Biochemist: The target is an HTH domain-containing protein from Bacillales, with the sequence MNTRQKDILNLLLSEPDDYLVVQDFADRVKCSEKTIRNDLKTIEDYLNQHSHAQLIRKPGLGVYLNIEDHERARLSRQLYTEHHAAKR

The starting nanobody, numbered sequentially along its chain, is DVQLVESGGGLVNPGGSLRLSCAASGRTFSKSAMGWFRQAPGKEREFVVAINKFGVAADAVSLEGRFTISRDNAKNTVYLQINSLRPEDTAVYYCASRRYFLWSTLEDDSEYDYWGQGTLVTVSS

Backbone model:
Amino acid sequence: MNTRQKDILNLLLSEPDDYLVVQDFADRVKCSEKTIRNDLKTIEDYLNQHSHAQLIRKPGLGVYLNIEDHERARLSRQLYTEHHAAKR
Amino acid sequence: DVQLVESGGGLVNPGGSLRLSCAASGRTFSKSAMGWFRQAPGKEREFVVAINKFGVAADAVSLEGRFTISRDNAKNTVYLQINSLRPEDTAVYYCASRRYFLWSTLEDDSEYDYWGQGTLVTVSS
């Protein structure tokens, strides 16, 4: 995952209790909604490989990450390790 | 809505260590990302280190890992441990908070919502 995709996942990890619309991501990472939708597919693949978390999409509501609290902390730490290794 | 107060600054010898504290009051500290910045005389304010709400930290690569951030959510407090102090570390150190820990803007001080007044660290030459 690239830096933009890690930031999108960090938004999901940080927002525990409600749906986010695609515009919320687009505004914060400053890219198009099409790019966000493509990135969410990559993020979903990552979550399936590294967690039991589920990325839930509901028309009219947006995107929500269903994840247990201990996995939130673990994934956040894993993203840091991967980000730091990629910068080397 | 959040008030931040730094403490622990002072005069230290080169090679020494110092621990700064940042007490937070007001809104929910436990949901915020926290950071430390510093400003040396005549220079722009620069990023030192940040920590997300889960305790995962990221520091400025140029600082060679000499700066360690930690947080105690029960006490609403963030700490900065500064090791192997050098004269160029002389600066006012600021605690700041932001809503989200985002890699792309972590070092951008305009992305931090609340700021403390700073604590001065002086490293003798």
């Amino acid at each position: 995952m690239n830096t933009r995709q890690k930031d999108i996942l960090n938004l999901l990890l940080s927002e525990p209790d409600d749906y986010l619309v695609v515009q919320d991501f687009a505004d914060r990472v400053k890219c198009s909604e099409k790019t966000i939708r493509n990135d969410l597919k990559t993020i979903e693949d990552y979550l399936n490989q590294h967690s039991h978390a589920q990325l839930i999409r509901k028309p009219g509501l947006g995107v929500y990450l269903n994840i247990e609290d201990h996995e939130r902390a673990r994934l956040s730490r894993q993203l840091y390790t991967e980000h730091h290794a990629a910068k080397r | 809505d959040v008030q931040l107060v730094e403490s622990g600054g002072g005069l230290v010898n080169p090679g020494g260590s110092l621990r700064l504290s940042c007490a937070a009051s007001g809104r929910t500290f436990s949901k915020s990302a926290m950071g430390w910045f510093r400003q040396a005389p005549g220079k722009e304010r620069e990023f030192v280190v940040a920590i997300n709400k889960f305790g995962v930290a990221a520091d400025a690569v140029s600082l060679e890992g000499r700066f360690t951030i930690s947080r105690d959510n029960a006490k609403n407090t963030v700490y900065l441990q500064i090791n192997s102090l050098r004269p160029e570390d002389t600066a006012v150190y600021y605690c700041a908070s932001r809503r989200y820990f985002l890699w792309s803007t972590l070092e951008d001080d305009s992305e931090y919502d609340y700021w403390g007044q700073g604590t001065l660290v002086t490293v003798s030459s």

Structural biologist: Every structure and binding outcome here is a computed prediction, not a measurement.

Biochemist: Is the first trial, A58V in the binder's CDR2, a downgrade from the parent sequence?

Structural biologist: Yes, a predicted downgrade. Valine adds branched bulk, but neither version docks convincingly, so contacts cannot explain the result. The starting sequence remains the parent.

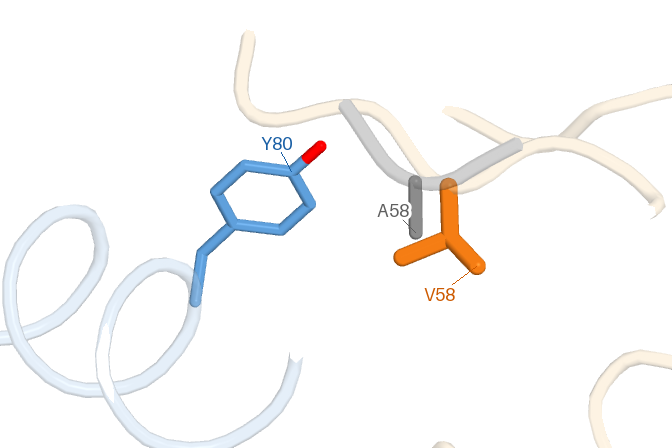
A58V near target Y80, with the old side chain gray, the new one orange and target residues blue. The close-ups each come from a single predicted structure, whose polar contacts are dashed; the text follows the consensus of the predictions, so the two can differ.

Biochemist: Is L102K, in CDR3, harmful or helpful to the complex?

Structural biologist: Harmful, in the prediction. A hydrophobic side chain becomes long and positively charged, and the binder's placement stays uncertain. We keep leucine.

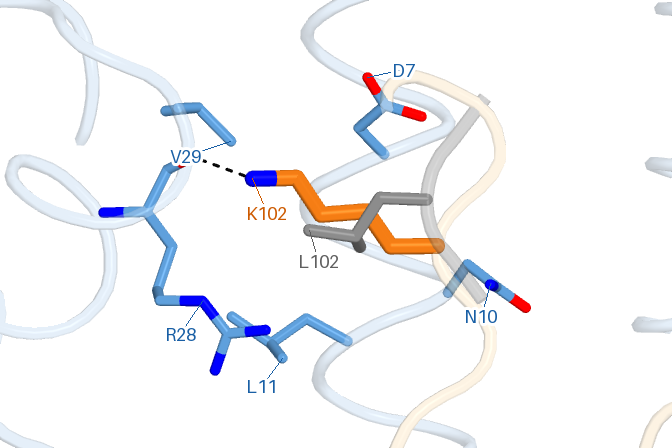
L102K with target D7, N10, L11, R28 and V29.

Biochemist: Would L102Y disrupt binding?

Structural biologist: Yes, predicted binding suffers. Tyrosine offers an aromatic ring and a hydroxyl, but no reliable binding mode emerges, and the mutation is dropped.

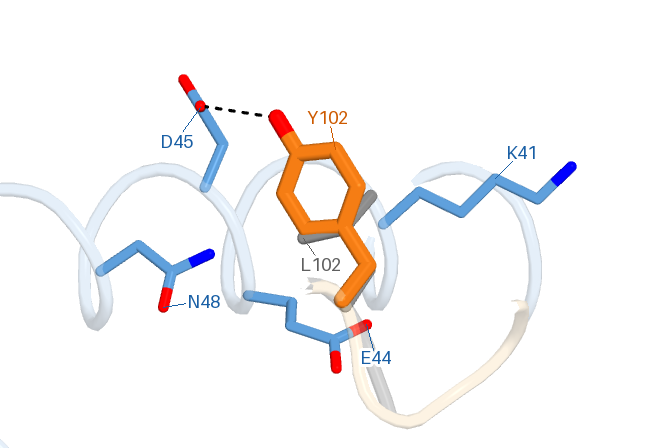
L102Y with target K41, E44, D45 and N48, the old binder overlaid on the new pose.

Biochemist: Summarise the consequence of L102V.

Structural biologist: Reduced predicted binding. Valine is hydrophobic too, but shorter and branched nearer the backbone. That hints that hydrophobicity alone is not enough, though there is no dependable structure to check. Leucine stays.

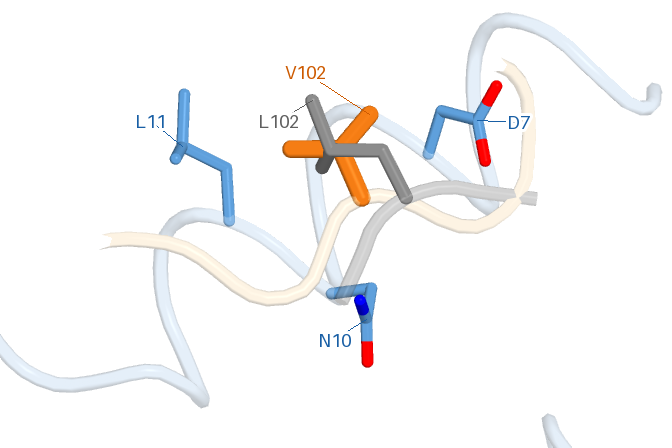
L102V with target D7, N10 and L11.

Biochemist: Should F54L in CDR2, combined with L102R, count as a downgrade?

Structural biologist: Yes, a computed downgrade. One mutation removes an aromatic ring and the other adds a positive charge. The docking is unresolved and this trial cannot separate their effects, so neither is kept.

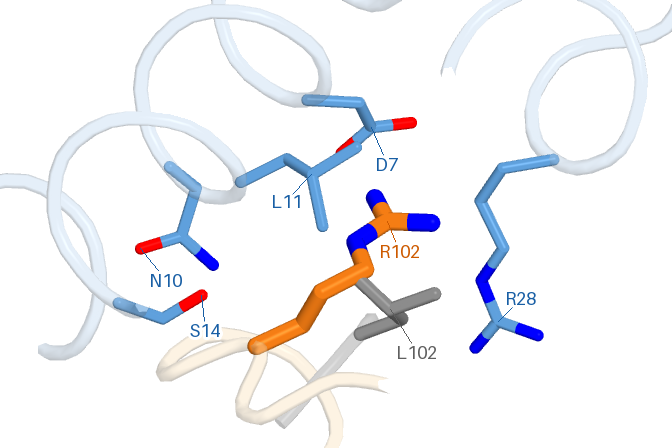
L102R with target D7, N10, L11, S14 and R28.

Biochemist: Does F54Y help or harm?

Structural biologist: It is predicted to harm. The ring gains only a hydroxyl, which can be costly to bury without a partner, but the pose is too uncertain to say whether that happens. Phenylalanine stays.

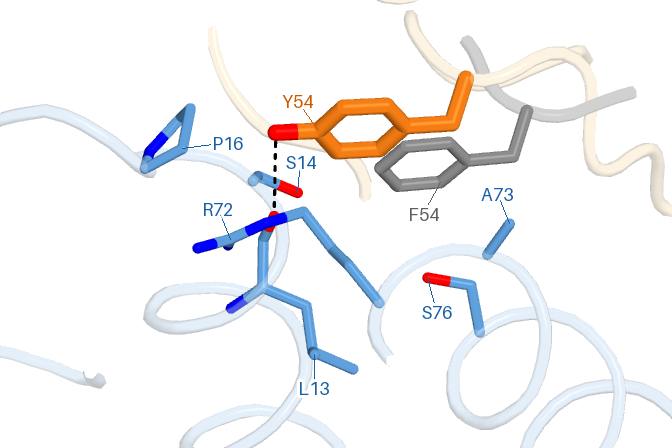
F54Y with target L13, S14, P16, R72, A73 and S76.

Biochemist: Would N52H, also in CDR2, interfere with binding?

Structural biologist: Yes, modelled binding is weaker. Histidine can hydrogen-bond like asparagine, but is larger and more rigid. No trustworthy contacts show whether that matters, and we discard it.

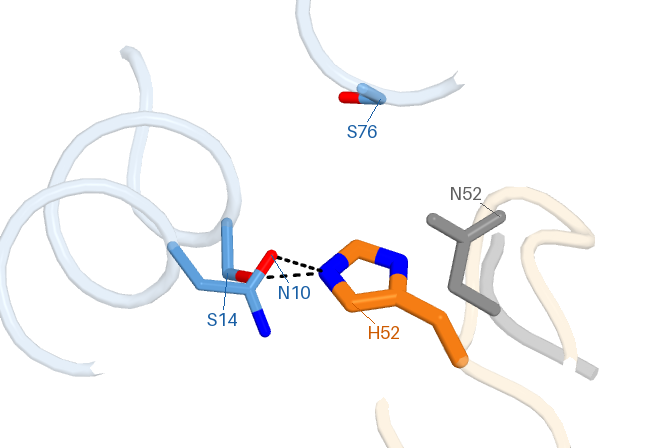
N52H with target N10, S14 and S76.

Biochemist: What is the binding consequence of N52I?

Structural biologist: Expected binding is reduced. Isoleucine replaces the polar amide with hydrocarbon, again without a settled pose. Asparagine does better than both alternatives and is retained.

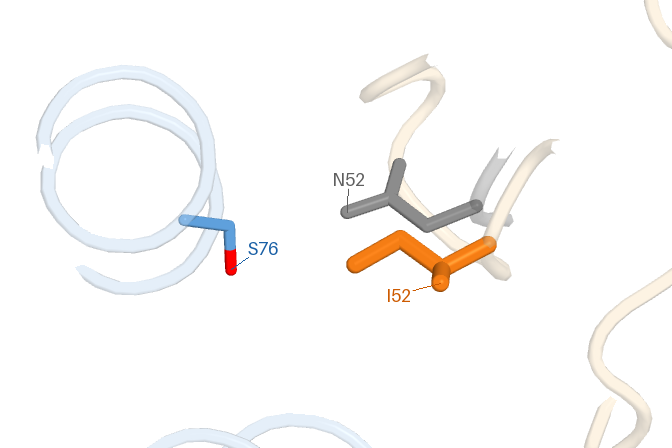
N52I with target S76.

Biochemist: Is Y100F, in CDR3, a step down from the parent sequence?

Structural biologist: Yes, a predicted step down. The ring remains and its hydroxyl goes, but the placement is too doubtful to name a lost partner. We keep tyrosine.

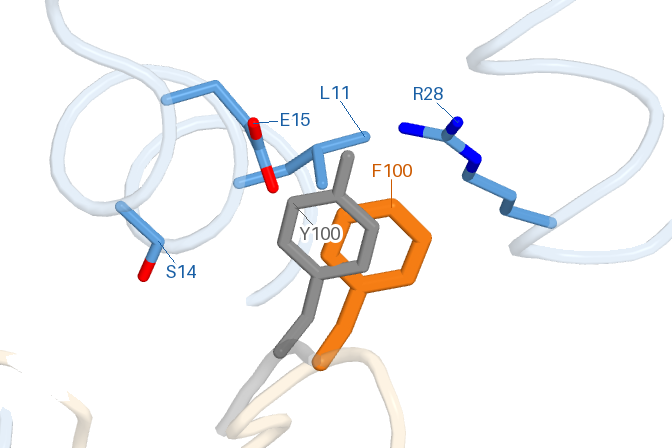
Y100F with target L11, S14, E15 and R28.

Biochemist: Is L102R on its own harmful or helpful?

Structural biologist: Harmful, as computed, so arginine is unfavorable even without F54L. Leucine has outperformed charged, aromatic and smaller replacements, although these uncertain complexes do not reveal why. The parent sequence is unchanged.

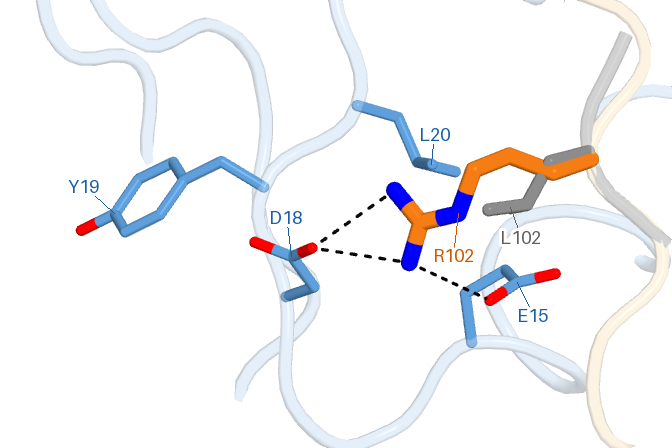
L102R with target E15, D18, Y19 and L20, the old binder overlaid on the new pose.

Biochemist: Would W103F, in CDR3, disrupt binding?

Structural biologist: No, it greatly enhances predicted binding. With tryptophan, the binder has no well-defined position. Now F103 nestles against the target's helical residues K6, L79, Y80 and H83, while its backbone hydrogen-bonds to target D7.

Those side chains offer aliphatic and aromatic surfaces that suit a nonpolar ring. My inference is that phenylalanine fits a space where the larger indole cannot sit comfortably. W103F becomes the parent sequence.

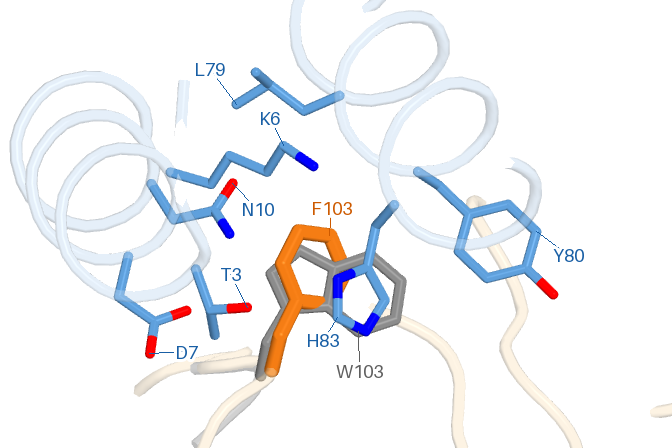
W103F with target T3, K6, D7, N10, L79, Y80 and H83.

Biochemist: Sum up the effect of V56I in CDR2 together with Y100F.

Structural biologist: Reduced predicted binding. I56 rests against target S76, R77 and Y80, just as valine does, so its extra carbon finds no new partner. F100 still touches target L11, E15 and R28, but loses tyrosine's contact with S14 and hydrogen bond to E15. Binder R99 also comes close to target R28, bringing two positive charges together.

The missing hydroxyl is a plausible cost, consistent with Y100F alone, but V56I could contribute too. Neither is carried forward.

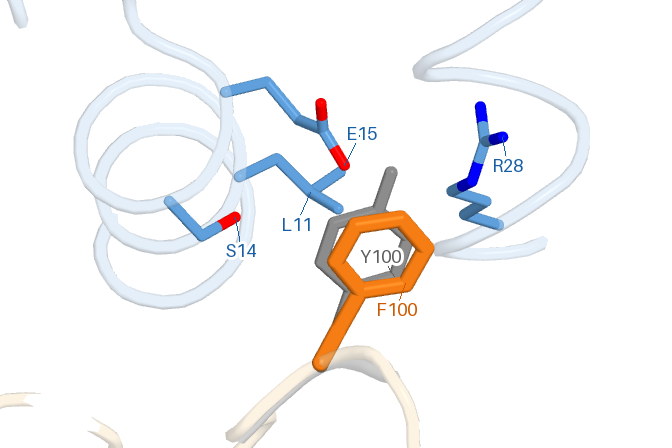
Y100F with target L11, S14, E15 and R28.

Biochemist: Is F101W with Y112W, both in CDR3, a downgrade?

Structural biologist: No, a predicted upgrade. Position 101 keeps its backbone hydrogen bond to target N10, and the broader tryptophan ring now lies against that residue too. Position 112 has no persistent contact with the target before or after. Meanwhile, binder Y100 gives up its contacts with target S14 and E15 and hydrogen-bonds to R28 instead, so the E15 bond appears dispensable.

The added packing may help, or W112 may influence the loop's shape, but neither mutation is tested alone. Both join the parent sequence.

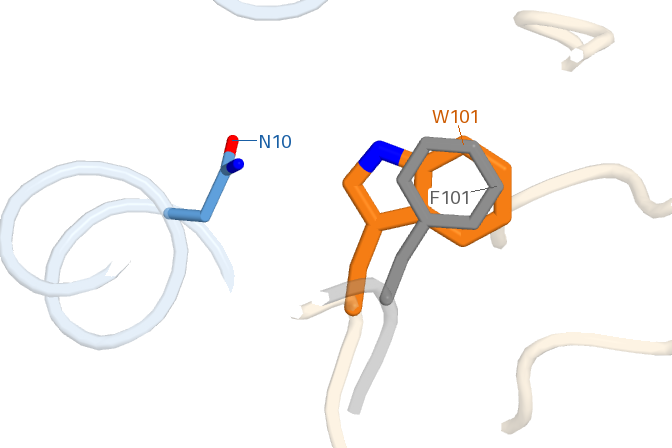
F101W with target N10.

Biochemist: Is K53E, in CDR2, harmful or helpful?

Structural biologist: Helpful, by prediction. Lysine hydrogen-bonds to the backbone of target S14, whereas glutamate bonds to its side chain. Around it, binder K31 gains a salt bridge to target D17, R99 gains a hydrogen bond to the S14 backbone, and Y100 touches S14 again. Y100's bond to target R28 and W101's packing against N10 are lost.

A carboxylate is a good acceptor for a serine hydroxyl, and removing lysine may free the backbone carbonyl for R99. The benefit probably reflects this wider rearrangement. K53E is carried forward.

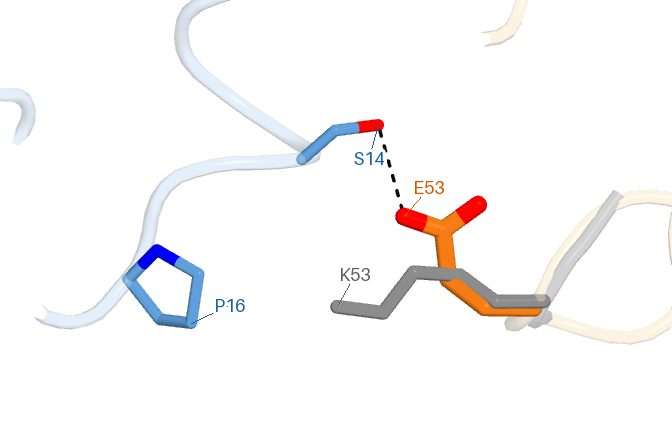
K53E with target S14 and P16.

Biochemist: Would F103H disturb binding?

Structural biologist: Yes, computed binding is weakened. Histidine keeps the contacts with target K6, L79, Y80 and H83 and the backbone bond to D7, even adding a hydrogen bond to N10. However, neighboring binder S104 loses its backbone bond to D7.

A polar ring probably pays more to shed water and matches these surfaces less well. Taken with tryptophan's result, that suggests the site wants a ring both compact and nonpolar. F103 stays.

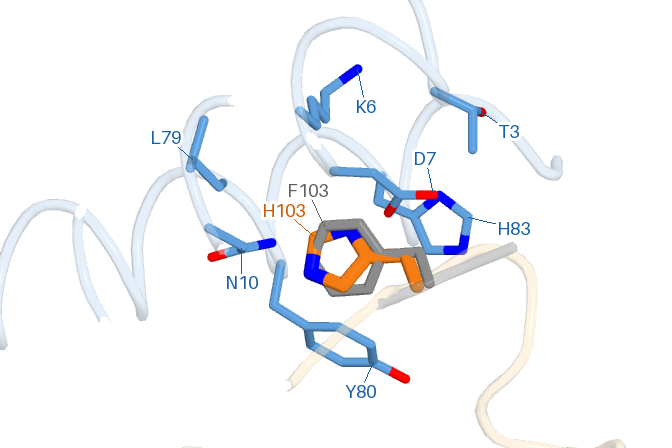
F103H with target T3, K6, D7, N10, L79, Y80 and H83.

Biochemist: How would you summarise R99F with W101Y, both in CDR3?

Structural biologist: Greatly reduced predicted binding. R99 makes a salt bridge to target E15 and a hydrogen bond to the S14 backbone. Phenylalanine can make neither and finds no lasting contact. Y101 preserves the backbone bond to target N10, and binder Y100 regains its bond to R28.

Losing arginine beside an acidic residue is the likelier cause, though W101Y may share the responsibility. Both are dropped.

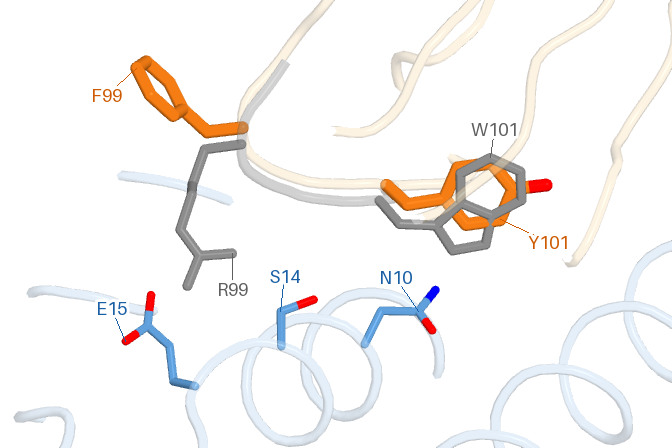
W101Y and R99F with target N10, S14 and E15.

Biochemist: Should K31R, in CDR1, be considered a downgrade?

Structural biologist: No, essentially a lateral move in the predictions. Arginine preserves lysine's salt bridge to D17 in a target loop and adds contact with P16, without clear benefit. Either positive side chain seems adequate, and the parent sequence keeps lysine.

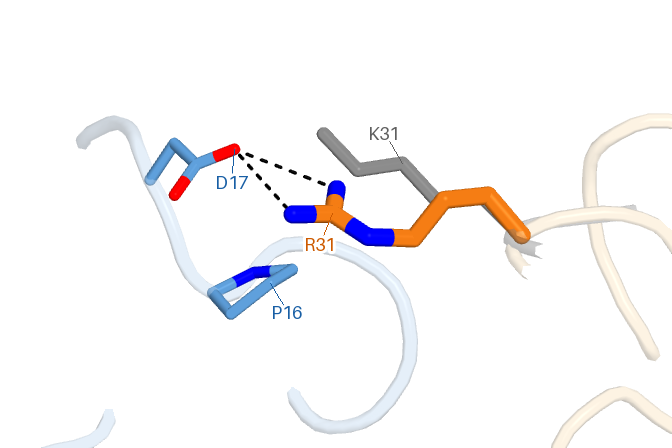
K31R with target P16 and D17.

Biochemist: Which design is best overall?

Structural biologist: The one carrying K53E, F101W, W103F and Y112W. It has a confidently modelled interface and is predicted to bind far better than the start: DVQLVESGGGLVNPGGSLRLSCAASGRTFSKSAMGWFRQAPGKEREFVVAINEFGVAADAVSLEGRFTISRDNAKNTVYLQINSLRPEDTAVYYCASRRYWLFSTLEDDSEWDYWGQGTLVTVSS

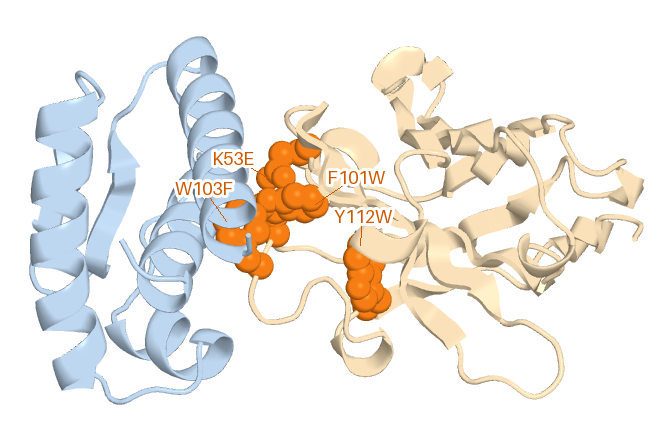
The whole final complex, with the target pale blue, the binder pale orange and side chains that differ from the start as orange spheres.

Biochemist: What does this target want from a binder?

Structural biologist: The predictions favor nonpolar side chains against its helices. The clearest case is phenylalanine at binder position 103, among target K6, L79, Y80 and H83. Beside it, L102 meets target D7 and L11, and Y100 meets L11, S14 and R28. From CDR2, F54 covers target L13, R72, A73 and S76, while V56 and A58 lie against Y80.

They also favor polar partners around that packing. Binder N52 hydrogen-bonds to target S76, E53 to S14, Y100 to E15, and S104 to D7, while the backbones of W101 and F103 engage N10 and D7 respectively. The target's acidic loop suits positive charges: binder R99 for E15, and lysine or arginine at 31 for D17. W101 and W112 are supported only as a pair.

The predictions argue against a larger or more polar ring at binder position 103 and, less directly, against losing R99's charge or Y100's hydroxyl. The replacements tried at 52, 54, 58 and 102 also look unfavorable, though that evidence comes from uncertain poses. An extra contact alone is no reason to keep a mutation: fit and the neighboring hydrogen bonds appear to matter more.